# Fitting a minibinder to a strand edge and its neighbouring helix

How can a small protein satisfy a strand's polar backbone, cover the greasy side chains beside it and accommodate the charges around the rim, all at once? That is the problem posed by this site on a response regulatory domain-containing protein from Sphingobacterium. The binder has 67 residues and approaches with a loop and its second helix.

Target sequence: MKKTIVVCDDDKEILNAFSLVLENHYTIVISVANSLVLTEVLDTMNADILFLDIHMHARNGDMILRDLKSSAKYDKLPVIMMSGHIDGRRISLECGAEGFLAKPFELTDLENYIRRFVYESES

Starting binder: HKTPEQLAVDAIREEAREILDIVYDEGGIDMRALFAEDVSLEDAKENLERLKAFYKQNEEFKKELAQ

Computed backbone of the complex, before any changes:
């Protein structure tokens, strides 16, 4: 089974970029534009890593991450927060994210998080 | 000419197609990668079950919001 990357961002250009860059023989990308249904996606798709935008129209990512980290089901899921706003790194640290991507981000930074948390996170 | 395994995967993709289109068009959720060109028959079967489970939960969720 390929590794599953979930990306939640209401910007379709970000979602398309994730799919274009990351889908390959080793990974699949599930894109979620509506943050209200993110938990239902996570429940059924066995995500290996989540990339989560902070500022979204429906429900903001910082609230979502706080809920995920308080859940026994998802407290081990690596979450990388994404933001183009000046407060994004601070918010990510406060919510307990495993990493942060400042928009615009480099593809190598994206690939490094996947390698670190999906393929090199054996313990 | 496709093998019997490849034909079975194609049948699974066709079965999944309507659900994939609905969740994309109505929910903004792109799950098409579950049935990528290189998917094995074993994985395609499992992914179809996952997709159907998601769709059932999503339909129940939408009904709750409409009330």
């Amino acid at each position: 089974m390929k590794k599953t990357i979930v990306v939640c961002d209401d910007d379709k250009e970000i979602l398309n970029a994730f799919s274009l860059v990351l889908e390959n023989h080793y990974t699949i990308v599930i894109s979620v534009a509506n943050s209200l249904v993110l938990t239902e996606v996570l429940d059924t798709m066995n995500a290996d890593i989540l990339f989560l935008d902070i500022h979204m129209h429906a429900r903001n990512g910082d609230m979502i991450l706080r809920d995920l980290k308080s859940s026994a089901k998802y407290d081990k899921l690596p979450v990388i927060m994404m933001s183009g706003h000046i407060d994004g790194r601070r918010i990510s640290l406060e919510c307990g994210a495993e990493g942060f991507l400042a928009k615009p981000f480099e593809l190598t930074d994206l690939e490094n998080y996947i390698r670190r948390f999906v393929y090199e996170s054996e313990s | 000419h496709k093998t019997p395994e490849q034909l079975a995967v194609d049948a699974i993709r066709e079965e999944a197609r309507e659900i994939l289109d609905i969740v994309y068009d109505e929910g903004g959720i792109d799950m098409r990668a579950l049935f990528a060109e290189d998917v094995s028959l074993e994985d395609a079967k499992e992914n179809l079950e996952r997709l159907k489970a998601f769709y059932k939960q999503n339909e129940e969720f939408k009904k709750e919001l409409a009330q």

All structures and effects on binding here come from a computational model's assessment of the interface, and none is measured. Each variant is built on the running best and ranked against it, and its edits carry forward only if it ranks higher.

## Trial 1: Met31Val

Q: True or false: the Met31Val variant is predicted to bind less tightly than the starting design.

A: True, predicted binding is weaker. Met31, in the binder's loop, rests on target Val41 and Met45. The shorter valine may not reach them, but the variant has no reliably modelled pose to check.

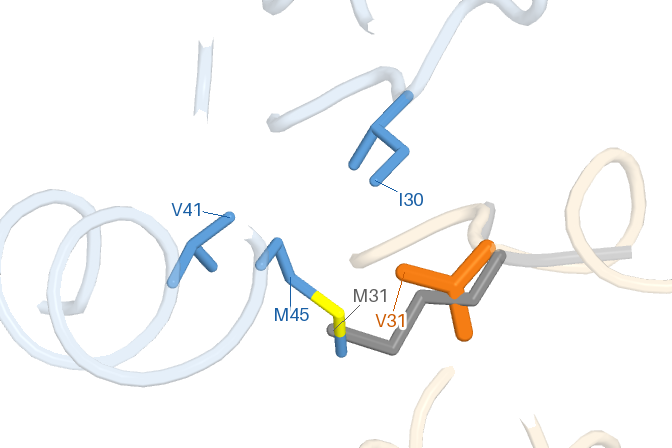
Met31Val beside target Ile30, Val41 and Met45, with the old side chain gray, the new one orange and target residues blue. Dashes in these pictures mark polar contacts in a single prediction; the text counts only contacts that most of the models share.

## Trial 2: Arg50Tyr

Q: Is Arg50Tyr likely to strengthen binding?

A: No, it is predicted to weaken it greatly. Arg50, on the binder's second helix, lies against target Met45. A rigid ring may be a poor substitute for arginine's flexible chain, though the variant cannot be placed with confidence.

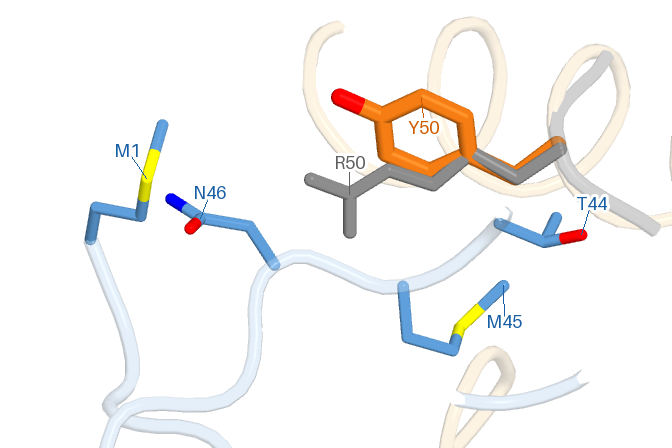
Arg50Tyr with target Met1, Thr44, Met45 and Asn46.

## Trial 3: Ala33Ile

Q: How does Ala33Ile alter the modelled interaction?

A: It is sharply diminished. Ala33 of the binder's loop sets its methyl group against target Ile28. With isoleucine no dependable pose emerges, so crowding by the branched side chain is only an inference.

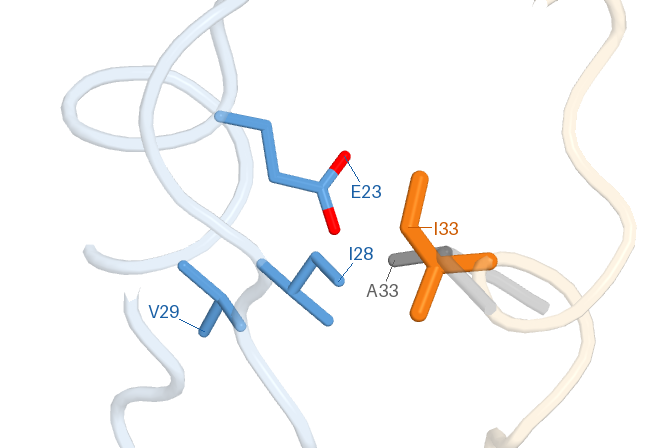
Ala33Ile with target Glu23, Ile28 and Val29.

## Trial 4: Ile29Val

Q: True or false: Ile29Val is predicted to loosen binding.

A: False; predicted binding is far tighter, and this variant becomes the running best. Isoleucine in the binder's loop touches target Val37 and Val41, whereas valine touches target Val32 and Val41. Being one carbon smaller may let it settle closer to the target strand while staying hydrophobic.

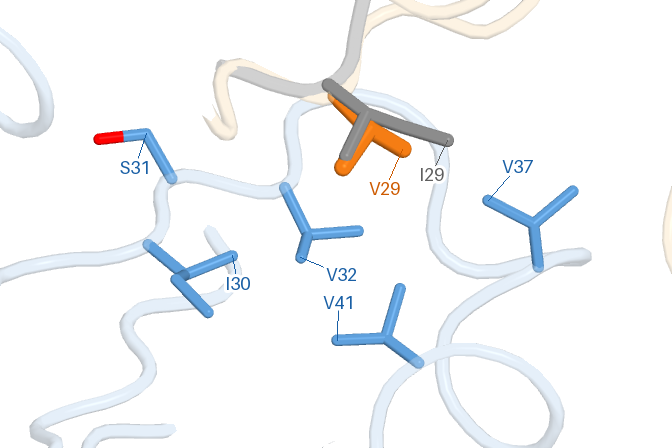
Ile29Val with target Ile30, Ser31, Val32, Val37 and Val41.

## Trial 5: Ala36Glu/Asp43Ile/Phe54Arg

Q: Is Ala36Glu/Asp43Ile/Phe54Arg likely to strengthen binding?

A: No, predicted binding is much weaker. Binder position 36, in the loop, loses a faint contact with target Lys2, and position 43, on the second helix, leaves target Met1. Further along that helix, Phe54 covers target Glu40, Val41 and Thr44; arginine instead meets target Val37 and forms a salt bridge with Glu40. That pairing may not repay the lost hydrophobic cover, but no single edit can be blamed.

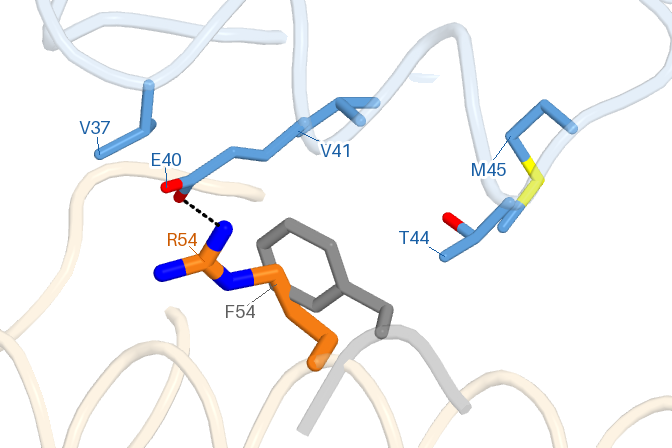
Phe54Arg with target Val37, Glu40, Val41 and Thr44.

## Trial 6: Asp30Asn/Ala33Phe/Phe54Met

Q: What does Asp30Asn/Ala33Phe/Phe54Met do to the computed interaction?

A: It greatly diminishes it. In the binder's loop, Asn30 keeps the backbone hydrogen bond to target Ser31, while Phe33 exchanges target Ile28 for target Ser19, Glu23 and Val29. Binder Met54 retains phenylalanine's partners, but contacts from other binder residues to target Met1, Val37 and Val41 disappear. Bulk in the loop or loss of the helix's ring could each disturb the fit.

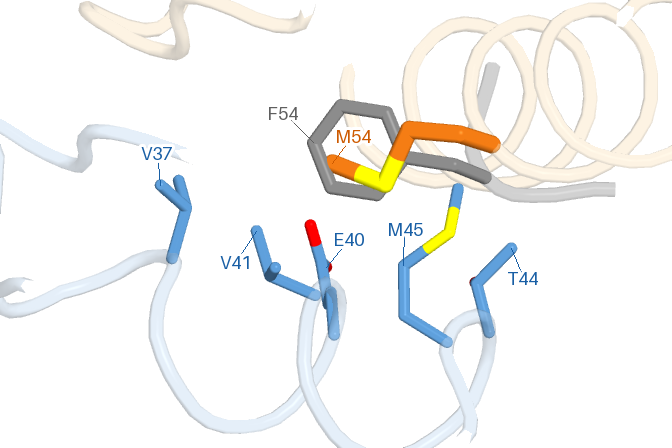
Phe54Met with target Val37, Glu40, Val41 and Thr44.

## Trial 7: Gly27Ser

Q: True or false: the Gly27Ser variant is expected to bind less tightly than the running best.

A: True, predicted binding weakens. At this position in the binder's first helix, both residues only graze target Asn34 and Val37. Binder Met31 and Leu34 even gain contact with target Ile30, so the contacts do not explain the decline.

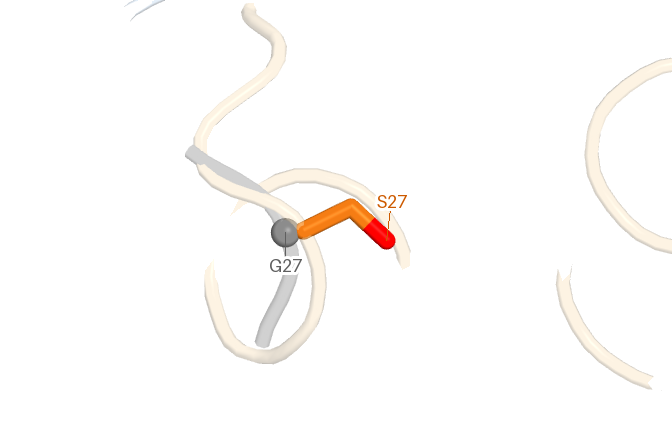
Gly27Ser, with no target residue near enough to draw.

## Trial 8: Arg50Tyr

Q: With binder Val29 now present, is Arg50Tyr likely to strengthen binding?

A: No, the prediction is again much weaker binding. Tyrosine touches target Met45 as arginine does, and binder Leu34 gains target Ile30. However, binder Met31 loses target Met45 and binder Asp43 loses target Met1, suggesting that the ring keeps its contact at the expense of others.

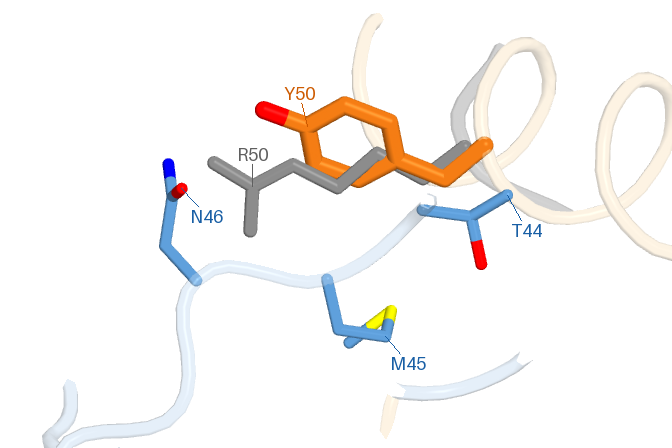
Arg50Tyr with target Thr44, Met45 and Asn46.

## Trial 9: Met31Phe/Arg50Ala/Phe54Val

Q: How does Met31Phe/Arg50Ala/Phe54Val change the predicted interaction?

A: It is severely diminished. The original binder residues together cover target Glu40, Val41, Thr44 and Met45. Enlarging one while shortening the others plausibly spoils that shared surface, but there is no trustworthy pose, and their effects cannot be separated.

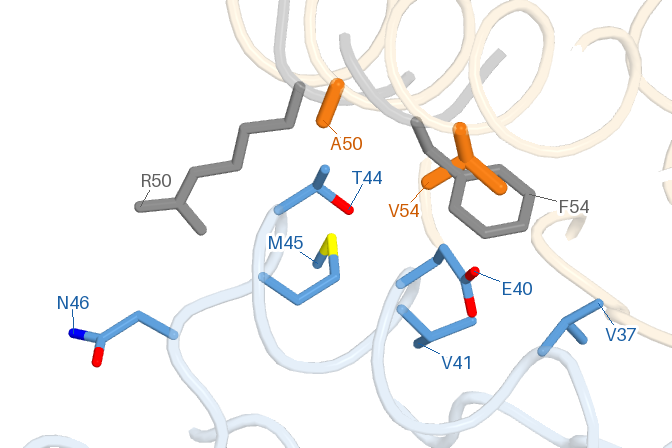
Phe54Val and Arg50Ala with target Glu40, Val41, Thr44 and Met45.

## Trial 10: Glu46Thr

Q: True or false: Glu46Thr lowers predicted affinity.

A: False; predicted binding is roughly equal, and the edit is not kept. Either residue on the binder's second helix leans on target Met1, so this contact appears not to need glutamate's charge or length.

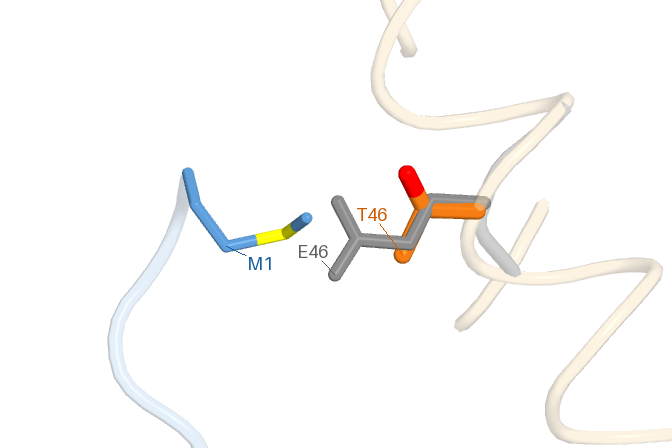
Glu46Thr with target Met1.

## Trial 11: Asn58Phe

Q: Is Asn58Phe likely to strengthen binding?

A: Yes, predicted binding improves, and Phe58 joins Val29 in the running best. Asparagine on the binder's second helix hardly reaches target Val37, while phenylalanine sits against it. A nonpolar ring suits valine's methyl groups, which seems to outweigh binder Phe61 losing touch with target Glu40.

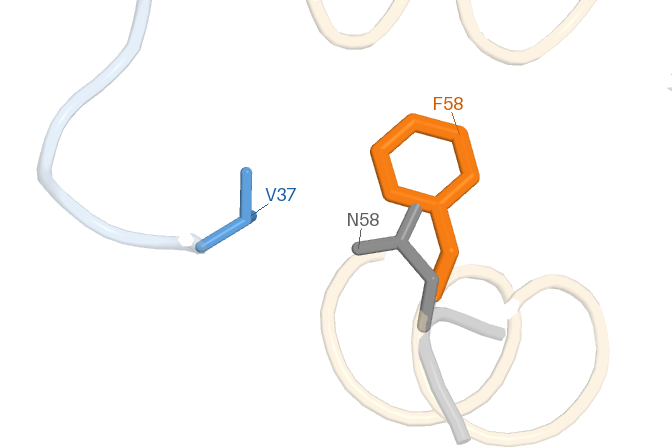
Asn58Phe with target Val37.

## Trial 12: Leu51Trp

Q: How does Leu51Trp affect the modelled interaction?

A: It is greatly diminished. Like leucine, tryptophan on the binder's second helix only brushes target Met45. Binder Met31 gains target Ile30 and binder Phe61 regains target Glu40, which leaves the drop unexplained. The large ring might strain the binder's own packing.

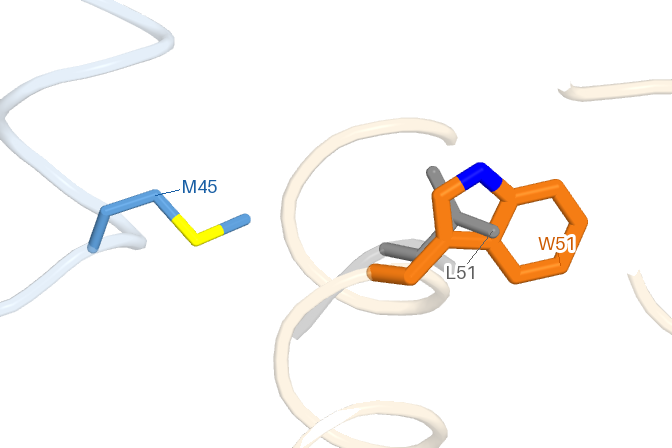
Leu51Trp with target Met45.

## Trial 13: Asp38Thr/Phe54Ser/Gln57Arg

Q: True or false: Asp38Thr/Phe54Ser/Gln57Arg is predicted to bind less tightly than the running best.

A: True, by a wide computed margin. In the binder's loop, Thr38 replaces a salt bridge to target Lys2 with a hydrogen bond, and a hydrogen bond to target His25 with simple contact. Binder Ser54 keeps target Thr44 but loses Glu40 and Val41. On the same helix, Arg57 keeps glutamine's contact with target Glu40, adding target Thr44 and a salt bridge to target Asp43. The combined losses apparently dominate.

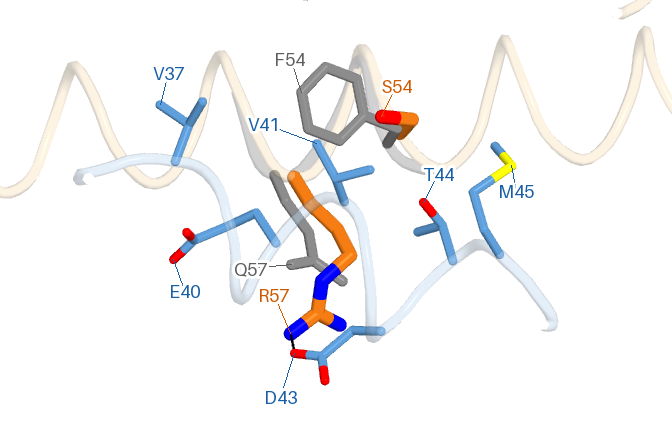
Phe54Ser and Gln57Arg with target Glu40, Val41, Asp43 and Thr44.

## Trial 14: Leu7Lys/Gln57Arg/Phe61Leu

Q: Is Leu7Lys/Gln57Arg/Phe61Leu likely to strengthen binding?

A: Yes, tighter binding is predicted, and all three edits enter the running best. Binder position 7, on the first helix, has no consistent target partner before or after. Binder Arg57 stays on target Glu40 and adds a salt bridge to target Asp43, while binder Leu61 keeps target Val37 and gives up Leu36. The charge pair is a plausible contributor, but it is not tested alone.

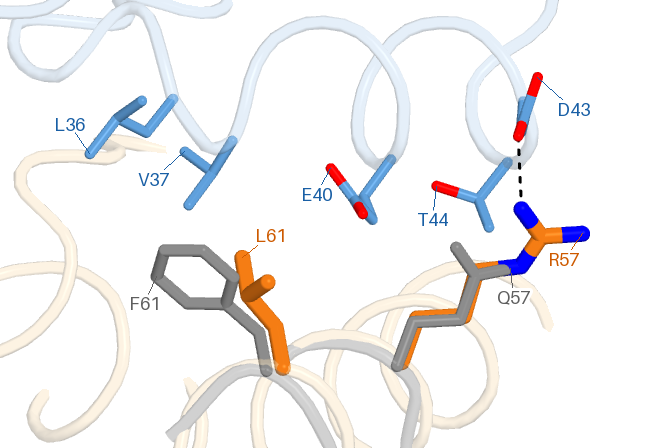
Gln57Arg and Phe61Leu with target Leu36, Val37, Glu40 and Asp43.

## Trial 15: Met31Ala/Ala33Ser/Arg57Ala

Q: How does Met31Ala/Ala33Ser/Arg57Ala alter the computed interaction?

A: It leaves it about the same, so the running best stands. Binder Met31 covers target Ile30, Val41 and Met45, whereas alanine merely skims Ile30. Binder Ala57 loses the salt bridge to target Asp43. Binder Ser33, however, stays on target Ile28 and adds a hydrogen bond to the backbone of target Val29. Gains and losses may cancel.

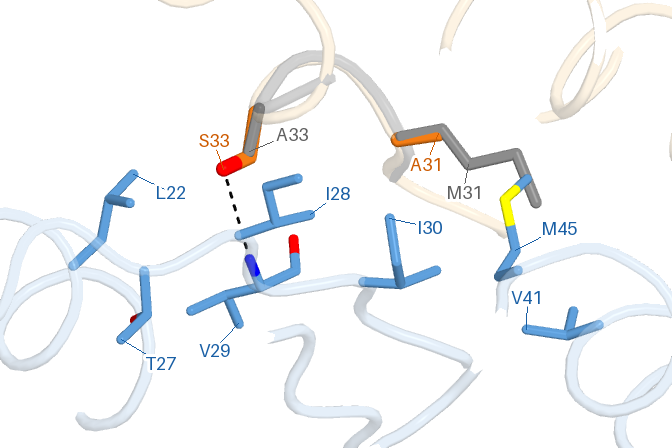
Ala33Ser and Met31Ala with target Ile28, Val29, Ile30, Val41 and Met45.

## Trial 16: Phe54Ile

Q: True or false: Phe54Ile is expected to loosen binding.

A: True, predicted binding is far weaker. Isoleucine retains target Val41 and Thr44 but loses Glu40, and binder Met31 comes away from target Val41 and Met45. This single edit suggests that hydrophobicity is not enough, and that the ring's reach and flat shape matter.

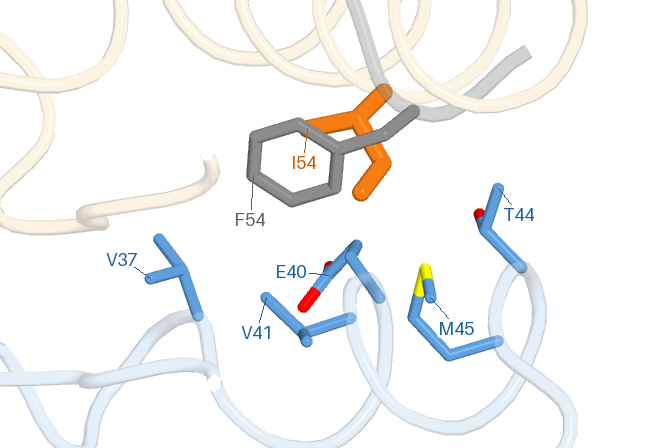
Phe54Ile with target Glu40, Val41, Thr44 and Met45.

## Trial 17: Leu34Phe

Q: Is Leu34Phe likely to strengthen binding?

A: No, a large loss is predicted. Leu34 in the binder's loop touches target Met45; phenylalanine keeps that contact and adds target Ile28 and Ile30. Meanwhile binder Arg50 loses target Met45, so the ring may displace a useful neighbour.

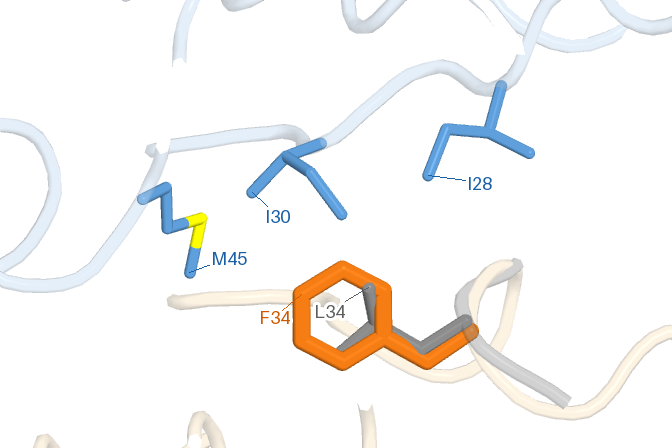
Leu34Phe with target Ile28, Ile30 and Met45.

## Trial 18: Gly28Glu/Glu46His/Arg57Tyr

Q: What does Gly28Glu/Glu46His/Arg57Tyr do to the predicted interaction?

A: It diminishes it. Glu28 in the binder's loop preserves the backbone hydrogen bond to target Ala33 and adds packing there, and binder His46 still meets target Met1. Binder Tyr57 touches target Glu40 and Thr44 but lacks the salt bridge to target Asp43. Losing that pair or glycine's flexibility could contribute, although trial 15 sheds the pair without a net cost.

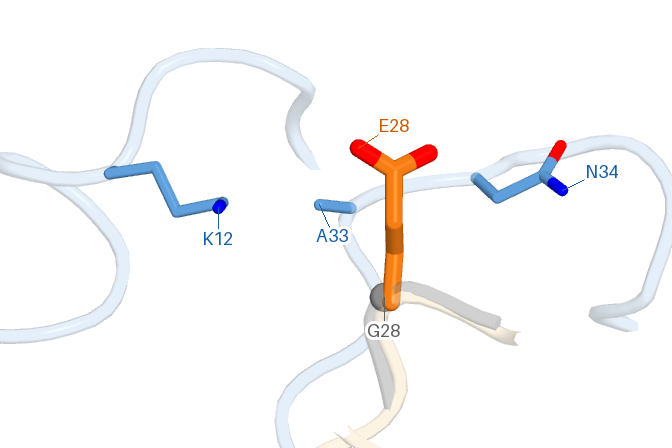
Gly28Glu with target Lys12, Ala33 and Asn34.

## Trial 19: Gly27Ala

Q: True or false: the Gly27Ala variant is predicted to bind less tightly than the running best.

A: False; modelled binding is about equal, and glycine stays. Either residue lies at the fringe of target Asn34 and Val37, and binder Phe54 picks up target Val37. Since a methyl group is tolerated, serine's earlier penalty may reflect its hydroxyl or the different design it sits in.

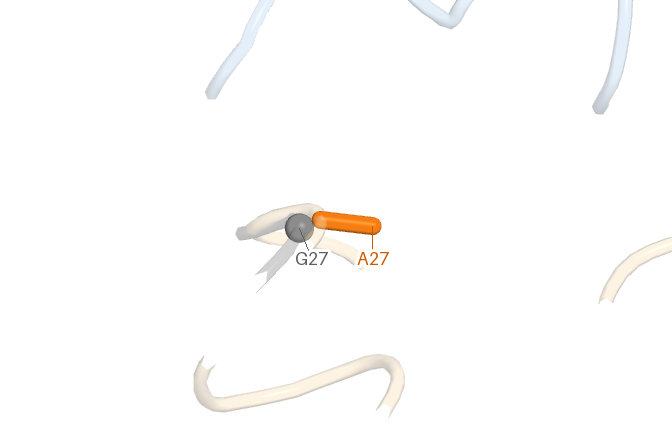
Gly27Ala, with no target residue near enough to draw.

## What this target wants from a binder

The overall best is the design from trial 14, carrying Leu7Lys/Ile29Val/Gln57Arg/Asn58Phe/Phe61Leu. Its interface is modelled with confidence, and it is predicted to bind far better than the start.

Final binder: HKTPEQKAVDAIREEAREILDIVYDEGGVDMRALFAEDVSLEDAKENLERLKAFYKRFEELKKELAQ

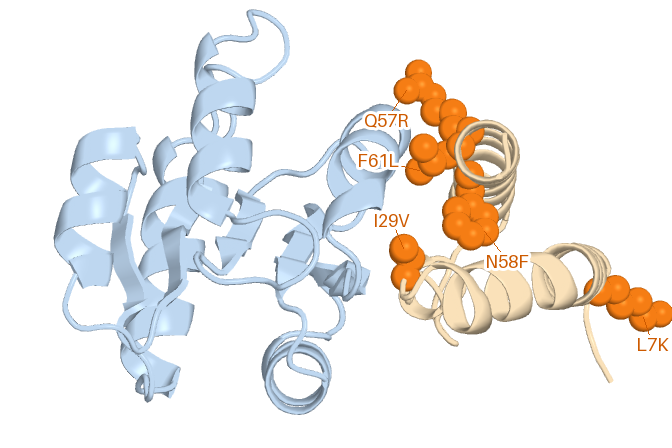
The final complex, with the target pale blue, the binder pale orange and side chains that differ from the start as orange spheres.

Along the strand edge, the predictions favor a closely fitted binder loop, with Gly28 and Asp30 making backbone hydrogen bonds to target Ala33 and Ser31. They prefer valine to isoleucine at binder position 29, a small residue at 33 and leucine to phenylalanine at 34. Binder Met31 covers target Ile30, Val41 and Met45, though alanine is tolerated there in one combination.

Against the target helix, they favor phenylalanine at binder positions 54 and 58, and arginine over tyrosine at 50. At the rim, the best design pairs binder Asp38 with target Lys2 and binder Arg57 with target Asp43, although neither pair is tested in isolation. Binder position 46 accepts threonine, and 27 accepts alanine.

The predictions argue against replacing binder Phe54, putting serine at 27 or valine at 31, and adding bulky side chains at 33, 34 or 51. They favor a side chain that fits alongside its neighbours over one that simply touches more of the target.